Engineer: The target is large ribosomal subunit protein uL6m from Marchantia polymorpha, and the binder is an antibody Fv.

Target sequence: MEAKFFCFLEIIGVGYKASTNAQGSILYLKLGFSHEIRLQVTPSVRVFCLKPNLICCTGMDHQKVTQFAAIVKSCKPPEVYKGKGIQYRNEIIHKKQGKKK

Starting antibody: VH: EVQLVQSGAEVKKPGSSVKVSCKASGYTFSIYFVSWVRQAPGQGLEWMGEILLILDITYYAQKFQGRVTITADESTSTAYMELSSLRSEDTAVYYCARDSTGYSSVLDYWGQGTLVTVSS VL: NFMLTQPHSVSESPGKTVTISCTRSSGSIDDDDVQWYQQRPGSAPTTVIYRDNQRPSGVPDRFSGSIDSSSNSASLTISGLKTEDEADYYCQSYDISINTTVFGGGTKLTVL

Folding the sequences together gives this model.
């Protein structure tokens, strides 16, 4: 049985935001650095921004989804005292239809 | 072909409540925000709140906090907005709208609108 | 907490160019993307510009969006005006700090 995996990342910080290009193939991150960070999205993973501060990584391969999410988080790990940065919000596994009773 | 189809017009008395439905089709309902926006006659657009079912997130505009309840039912792909303690100034067209993927905070598809008339 | 201020109305002749402004009251216009919606009488709004300056498929290239950081404003520009462009136009942005969608007050465009 295939399942679709979802991993959500939250960006904490004033002026920090995320977006994608029209194809969803590049993730852009403004994280307070002098330059915008651009990440090539892994072909087996889809990324979209539900809000400028809420990123969803999804795909059929759990390892690939979590690997890409870890790359995104590593761009600005949360600060110890102020908490600014990228953190995991939630990880959800969707099962195929037929799980409903 | 994304569609949002809303329930029909309603006439309500002051002090009562109204519940407007918004049935979605053509996309994965649970992973998109659905917003509710109203427009009084001759007035501008007024955002009321939104829901994201997959994370159980509901946000409300401060003006409506305490009077509005936004819910959703994944099994029917339907969002609901309930506004209580109705007053004549709540007479408006109520829209649901989907927030787009990849272009966050863009309301890319709108329902047809539901006229709610509050009169004594 | 910011507001978006638009002129109440603008008018211009067919074939000319009109610009509708959208001024942000606090914080930077650059902090949050700006969308523009067109609403014809009796209809739901439709998107004409998203993410400051992008056109959805099917929107004519005579519609354009821009940001002016120095005046803290966004603009919708419509060139080659047609009578069918007569509508209400709304700008919209998102206030992350309070998780709120913010609309401008709307601008009635008259094509004379």
């Amino acid at each position: 049985m295939e399942a679709k995996f979802f991993c959500f990342l939250e960006i904490i910080g004033v002026g920090y935001k995320a977006s994608t290009n029209a194809q969803g193939s590049i993730l852009y991150l403004k994280l307070g650095f002098s330059h915008e960070i651009r990440l090539q999205v892994t072909p087996s993973v889809r990324v979209f921004c539900l809000k400028p501060n809420l990123i969803c990584c999804t795909g059929m391969d759990h390892q690939k989804v979590t690997q890409f999410a870890a790359i995104v988080k590593s761009c600005k790990p949360p600060e110890v005292y102020k908490g600014k940065g990228i953190q995991y919000r939630n990880e959800i596994i969707h099962k195929k239809q037929g799980k409903k009773k | 072909e994304v569609q949002l189809v809303q329930s029909g017009a309603e006439v309500k008395k002051p002090g009562s409540s109204v519940k407007v439905s918004c049935k979605a089709s053509g996309y994965t309902f649970s992973i998109y925000f659905v917003s509710w926006v109203r427009q009084a006659p001759g007035q501008g657009l007024e955002w009321m709140g939104e829901i994201l079912l997959i994370l159980d997130i509901t946000y409300y505009a401060q003006k409506f906090q305490g009077r509005v309840t936004i819910t959703a039912d994944e099994s029917t792909s339907t969002a609901y907005m309930e506004l209580s303690s109705l007053r004549s100034e709540d007479t408006a067209v109520y829209y649901c709208a989907r927030d787009s993927t990849g272009y966050s905070s863009v309301l890319d598809y709108w329902g047809q609108g539901t006229l709610v008339t509050v009169s004594s | 907490n910011f507001m978006l201020t638009q002129p109440h109305s603008v008018s211009e002749s067919p074939g000319k160019t009109v610009t509708i402004s959208c001024t942000r009251s606090s914080g930077s216009i650059d902090d949050d993307d700006v969308q523009w919606y067109q609403q014809r009488p009796g209809s739901a709004p439709t998107t004409v510009i998203y993410r400051d300056n992008q056109r959805p498929s099917g929107v004519p290239d005579r519609f354009s969006g821009s940001i002016d950081s120095s005046s803290n404003s966004a603009s919708l520009t419509i060139s080659g005006l047609k009578t069918e462009d007569e509508a209400d136009y709304y700008c919209q942005s998102y206030d992350i700090s309070i998780n709120t969608t913010v609309f401008g007050g709307g601008t009635k465009l008259t094509v004379l």

Where is the site?

Analyst: Mostly on the target's strands, where Phe6, Phe8, Phe48, Leu50, Leu54 and Ile92 offer nonpolar surface. Target Lys51 forms salt bridges with heavy-chain Glu50 and Asp99, while the light chain meets target Lys17, Thr20 and the Pro52–Asn53 loop. Numbering is sequential along each chain. None of these antibodies has been made or assayed; structures and binding effects alike are predictions.

Engineer: Call the best design so far the template. What does heavy-chain E50Y+S104I with light-chain Y94D do to it?

Analyst: The calculation strongly disfavors this variant. Heavy-chain Glu50 pairs with target Lys51, and heavy-chain Ser104 and light-chain Tyr94 rest against that same lysine. Disturbing its surroundings may be the cost, but there is no reliable pose to show the new contacts.

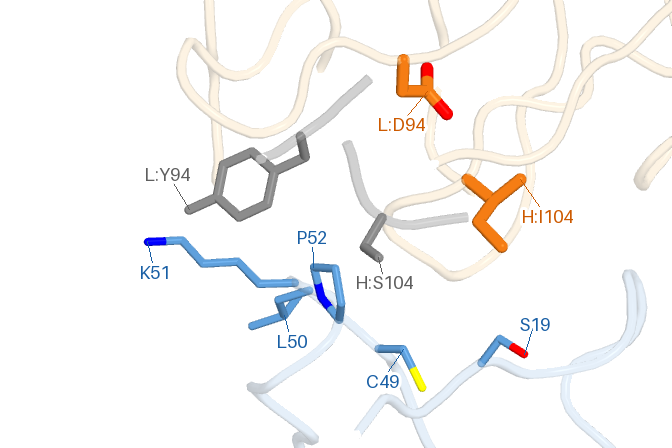
Heavy-chain S104I and light-chain Y94D near target Leu50, Lys51 and Pro52, with old side chains gray, new ones orange and target residues blue. Throughout, dashed lines are the polar contacts of just the one model drawn; the discussion ignores those that don't recur across predictions.

Engineer: And heavy-chain E50A+I54K with light-chain D31E?

Analyst: It is predicted to bind far more weakly, and its placement is uncertain. Alanine cannot keep the salt bridge to target Lys51, and lysine brings charge where isoleucine meets target Phe6, Phe8 and Ile92. Either could hurt.

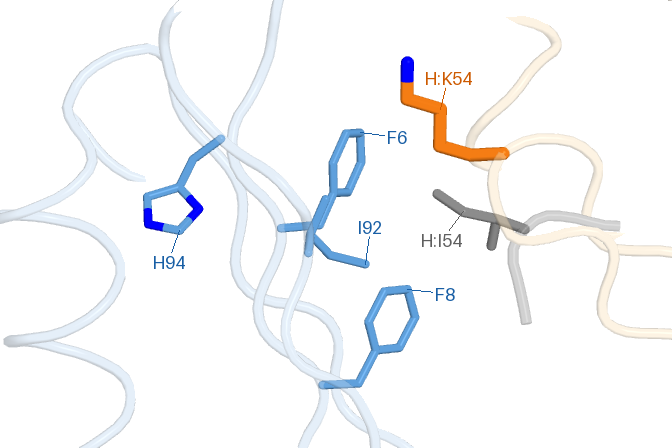
Heavy-chain I54K beside target Phe6, Phe8 and Ile92.

Engineer: What about heavy-chain L55V+S104M with light-chain D30Y+R51Y?

Analyst: The modelled interaction gets much weaker. Valine may fall short of target Phe8 and Leu54, which heavy-chain Leu55 reaches, and methionine may crowd the serine's spot. Light-chain Arg51, which hydrogen-bonds to the backbone of target Thr20, also goes. Without a dependable structure, the cause stays open.

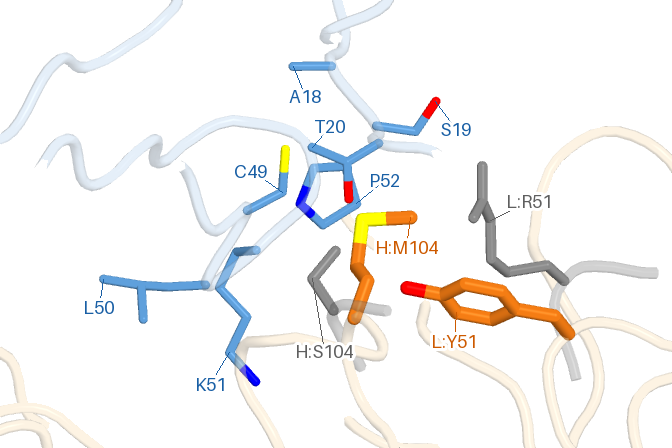
Heavy-chain S104M and light-chain R51Y near target Thr20, Cys49 and Lys51.

Engineer: How does heavy-chain I31V+T101F with light-chain D31K fare?

Analyst: Predicted binding is essentially unchanged, so the template stays. Phenylalanine adds target Leu50 to the contact with Phe48, while the shorter valine only grazes target Phe6, perhaps an even trade. Light-chain residue 31 keeps its hydrogen bond to target Lys17 despite the charge reversal, since it uses its backbone.

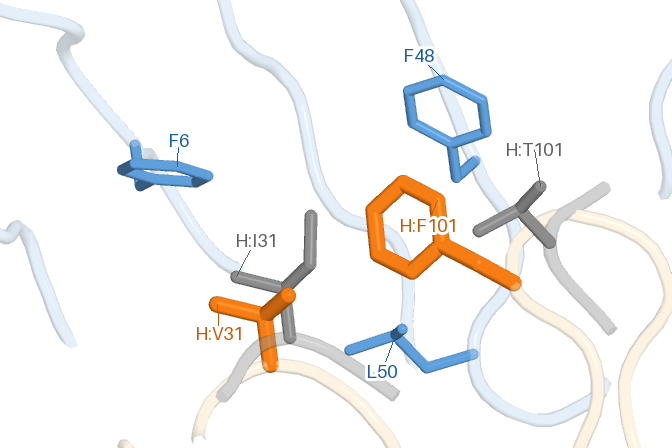
Heavy-chain I31V+T101F with target Phe6, Phe48 and Leu50.

Engineer: Heavy-chain E50I+Y103R+S104T+S105D?

Analyst: That set is heavily disfavored by the calculation. It removes a carboxylate paired with target Lys51 and a tyrosine bonded to the backbone of target Ala22, while adding charges to CDR-H3. The new side chains cannot be placed with confidence.

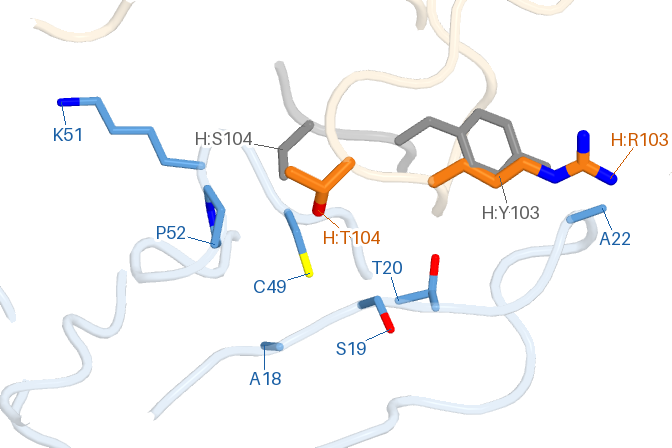
Heavy-chain Y103R+S104T near target Thr20, Ala22 and Cys49.

Engineer: What happens with heavy-chain I54V+I57S+Y103V?

Analyst: Much weaker binding is predicted, with no trustworthy pose. In the template, these CDR-H2 isoleucines lie against target Phe6, Phe8, Ile92 and Arg89, and the tyrosine against target Ala22. All the replacements are smaller, so together they may give up too much packing.

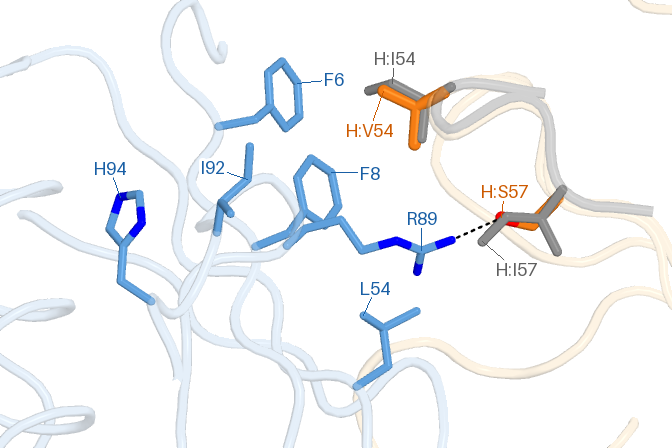
Heavy-chain I54V+I57S beside target Phe6, Phe8 and Arg89.

Engineer: And heavy-chain I57L+T101Q+S105W+V106T?

Analyst: This variant is predicted to bind more tightly and becomes the template. In CDR-H3, Ser105 only brushes the target, whereas tryptophan lies across target Cys49, Leu50, Lys51 and Pro52. Glutamine reaches target Leu50 as well as Phe48, and heavy-chain Gly102 gains a backbone hydrogen bond with target Cys49. Leucine keeps the contact with target Arg89; threonine has no lasting partner. The broad indole ring plausibly helps, though its share is not isolated.

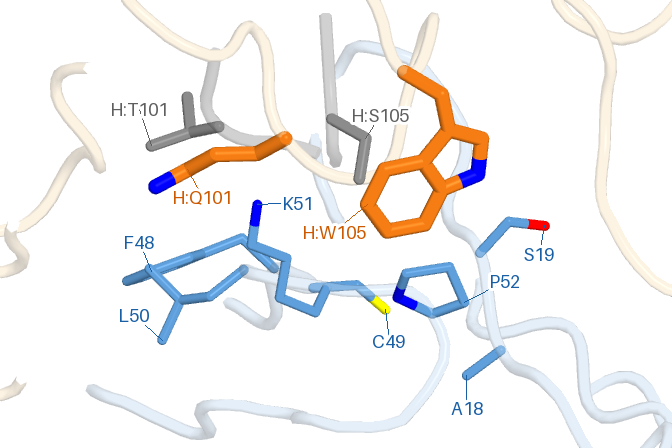
Heavy-chain T101Q+S105W with target Phe48 through Pro52.

Engineer: What about heavy-chain Y27N+I31L+L53P+Y103S?

Analyst: The calculation favors it, and these mutations carry forward. Leucine still meets target Phe6, heavy-chain positions 27 and 53 make no stable contact before or after, and serine largely gives up the tyrosine's packing on target Asn21 and Ala22. Those contacts do not explain the gain. It may be indirect, as heavy-chain Phe33 picks up target Leu54 and heavy-chain Leu55 picks up target Ile92.

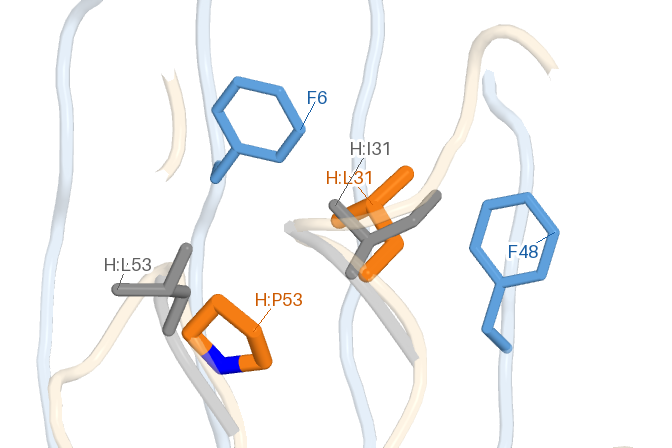
Heavy-chain I31L+L53P with target Phe6 and Phe48.

Engineer: Heavy-chain I54F+S103H+W105V with light-chain Y94Q?

Analyst: The modelled interaction gets weaker. Valine retains only target Pro52 from the tryptophan's footprint, and glutamine loses the tyrosine's hold on target Lys51 and Pro52. The antibody shifts. Phenylalanine still meets target Phe6 and Phe8, and histidine gains a backbone bond with target Cys49, apparently without making up the difference.

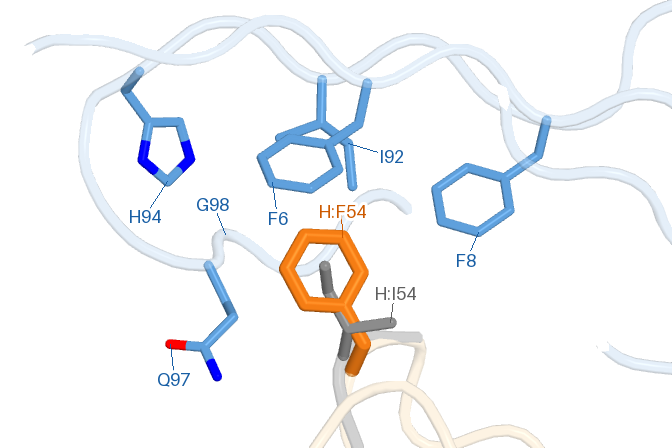
Heavy-chain I54F beside target Phe6, Phe8 and Ile92.

Engineer: How about heavy-chain L55D+Q101H+G102H with light-chain D31G?

Analyst: Predicted binding falls sharply. Aspartate gains a salt bridge to target Arg89 but gives up the leucine's contacts with target Phe8, Asn90 and Ile92. Heavy-chain His102 takes over packing on target Phe48 and Leu50, yet lacks the glycine's backbone bonds with target Thr20 and Cys49. An added charge pair seems poor compensation for these losses.

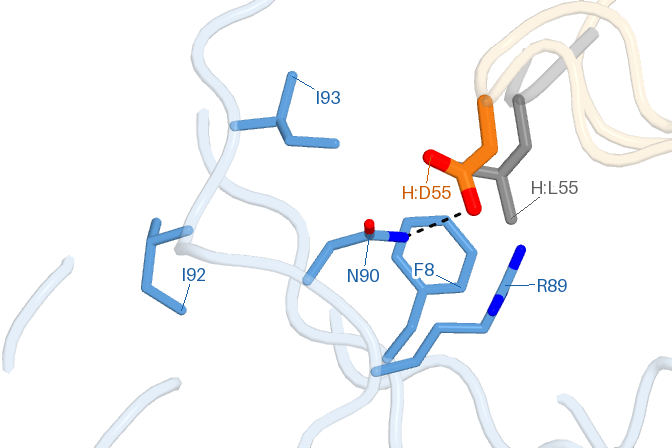
Heavy-chain L55D near target Phe8, Arg89 and Ile92.

Engineer: And heavy-chain S103R with light-chain D31P+I96L?

Analyst: It is strongly disfavored by the calculation. Both light-chain positions keep their contacts, and arginine finds no steady partner where serine skims the target. Heavy-chain Gly102 loses its bond with target Cys49, but other hydrogen bonds appear, so the contacts do not account for so large a drop.

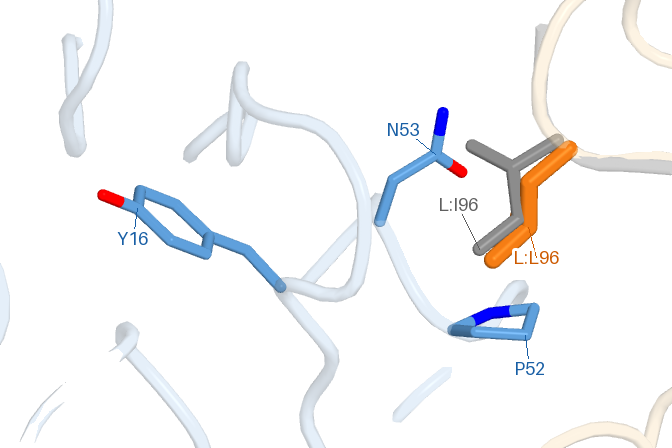
Light-chain I96L beside target Tyr16, Pro52 and Asn53.

Engineer: What does heavy-chain F29L+I54M+S103D+W105T do?

Analyst: The modelled interaction stays about level, and the template is kept. Methionine preserves packing on target Phe6 and Phe8, while the new leucine and aspartate have no lasting contacts. Threonine keeps only target Pro52, but heavy-chain Leu31 gains target Phe8, Leu50 and Cys56. Packing elsewhere may therefore offset the loss of tryptophan.

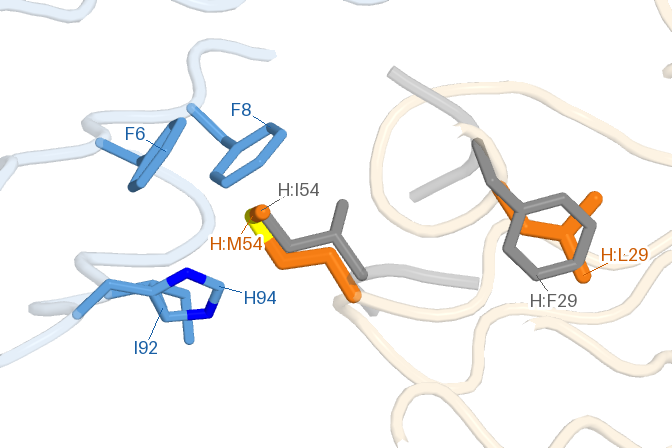
Heavy-chain F29L+I54M with target Phe6, Phe8 and Ile92.

Engineer: Heavy-chain D99V with light-chain I96S+S97N?

Analyst: The modelled interaction gets stronger, making this the template. In CDR-L3, serine gives up the isoleucine's contact with target Pro52 but hydrogen-bonds through its backbone to target Asn53. Light-chain Asn99 bonds to that asparagine too, and light-chain Asn97 grazes target Val14. Valine sacrifices a salt bridge to target Lys51, which still has heavy-chain Glu50. That lost bridge appears dispensable here, perhaps outweighed by the new polar contacts.

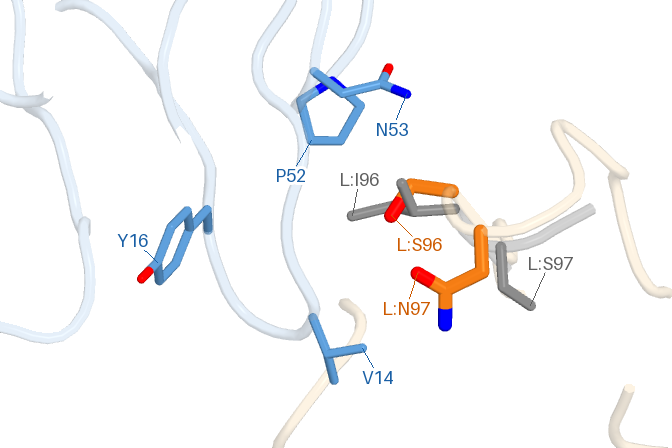
Light-chain I96S+S97N near target Val14, Pro52 and Asn53.

Engineer: How does heavy-chain G26L+L57R+Q101A with light-chain Y94L compare?

Analyst: It is predicted to bind more weakly. Arginine pairs with target Glu10 but sits near the like charge of target Arg89, the old leucine's partner. Alanine no longer reaches target Phe48, light-chain Leu94 lacks the tyrosine's contact with target Lys51, and light-chain Ser96 lets go of target Asn53. Any of these could contribute.

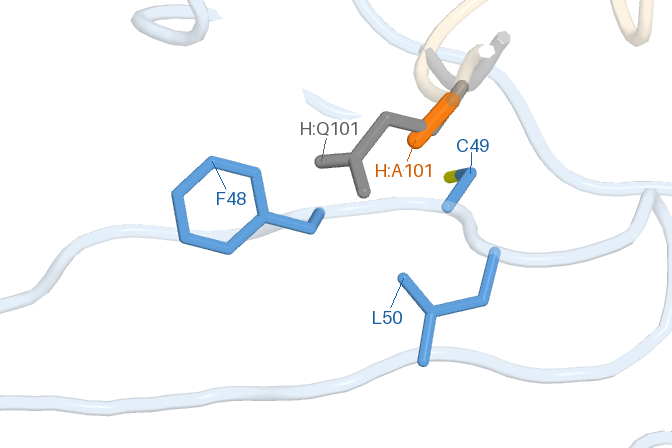
Heavy-chain Q101A beside target Phe48, Cys49 and Leu50.

Engineer: And heavy-chain N27Y+S103Y+W105S?

Analyst: The calculation disfavors these returns to starting residues. The template's tryptophan covers target Ser19, Lys51 and Pro52 and hydrogen-bonds to the backbone of target Cys49. Serine makes only glancing contact, and neither tyrosine adds firm packing, so the loss seems uncompensated.

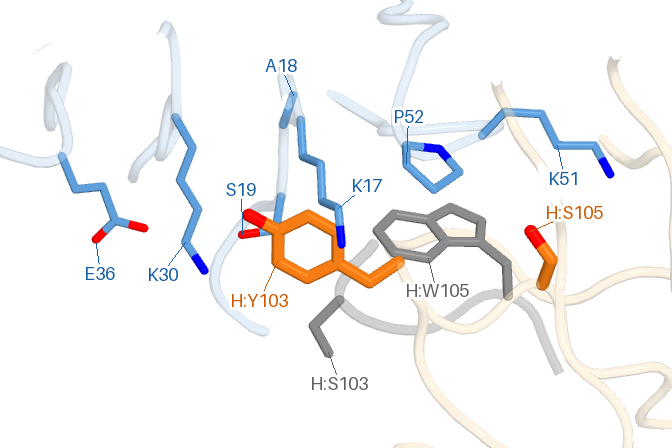
Heavy-chain S103Y+W105S near target Ser19, Lys51 and Pro52.

Engineer: What about heavy-chain N27Y+L55R+W105G with light-chain D52N?

Analyst: Binding is expected to be far weaker. Glycine keeps none of the tryptophan's contacts, and arginine holds target Phe8 but loses Asn90 and Ile92. The other mutated positions have no steady contact either way. The antibody moves, plausibly because CDR-H2 and CDR-H3 lose support together.

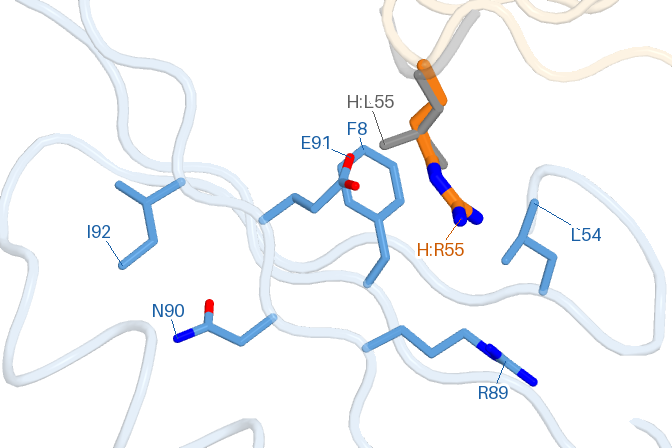
Heavy-chain L55R near target Phe8, Asn90 and Ile92.

Engineer: Heavy-chain G26E+N27V+E50Q+W105M?

Analyst: The modelled interaction weakens greatly. Glutamine is about glutamate's size but neutral, and the salt bridge to target Lys51 disappears. Methionine covers target Lys51 and Pro52 without the tryptophan's hydrogen bond, the mutated CDR-H1 positions stay unengaged, and the pose changes. This suggests that charge matters at heavy-chain position 50.

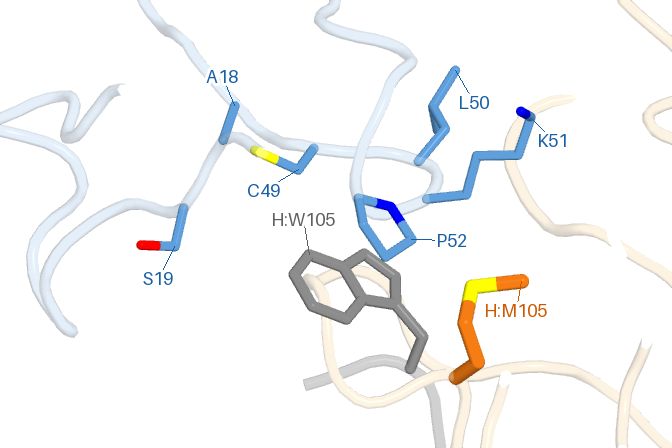
Heavy-chain W105M with target Cys49, Lys51 and Pro52.

Engineer: Which design comes out best overall?

Analyst: The one carrying heavy-chain Y27N+I31L+L53P+I57L+D99V+T101Q+Y103S+S105W+V106T and light-chain I96S+S97N. It is predicted to bind far more tightly than the start, with a confidently modelled interface.

Final antibody: VH: EVQLVQSGAEVKKPGSSVKVSCKASGNTFSLYFVSWVRQAPGQGLEWMGEILPILDLTYYAQKFQGRVTITADESTSTAYMELSSLRSEDTAVYYCARVSQGSSWTLDYWGQGTLVTVSS VL: NFMLTQPHSVSESPGKTVTISCTRSSGSIDDDDVQWYQQRPGSAPTTVIYRDNQRPSGVPDRFSGSIDSSSNSASLTISGLKTEDEADYYCQSYDSNINTTVFGGGTKLTVL

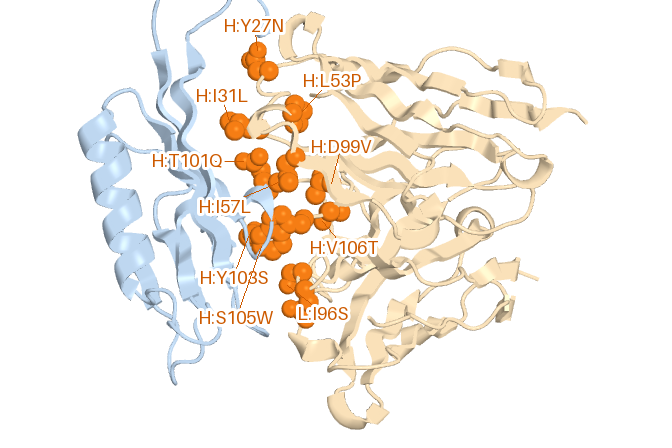
The whole final complex, with the target pale blue, the antibody pale orange and side chains that differ from the start as orange spheres.

Engineer: What does this target want from a binder?

Analyst: The mutations come in groups, so individual roles are inferred. The predictions favor an acid at heavy-chain position 50 to pair with target Lys51, with aromatic heavy-chain Phe33 and light-chain Tyr94 against that lysine. They favor nonpolar side chains at heavy-chain positions 31, 54 and 55 over target Phe6, Phe8 and Ile92, and an aliphatic one at heavy-chain 57 beside target Arg89.

In the heavy chain's CDR-H3, they favor enough length at 101 to reach target Phe48 and Leu50, glycine at 102 for backbone bonding, and tryptophan at 105, although threonine there is tolerated in a variant with added packing elsewhere. Light-chain Ser96 and Asn99 supply hydrogen bonds to target Asn53.

Every variant replacing heavy-chain Glu50, Leu55 or Ser104, or light-chain Tyr94, is disfavored. The predictions also argue against placing charge over the target's aromatic patch, or trading its nonpolar packing for an extra salt bridge.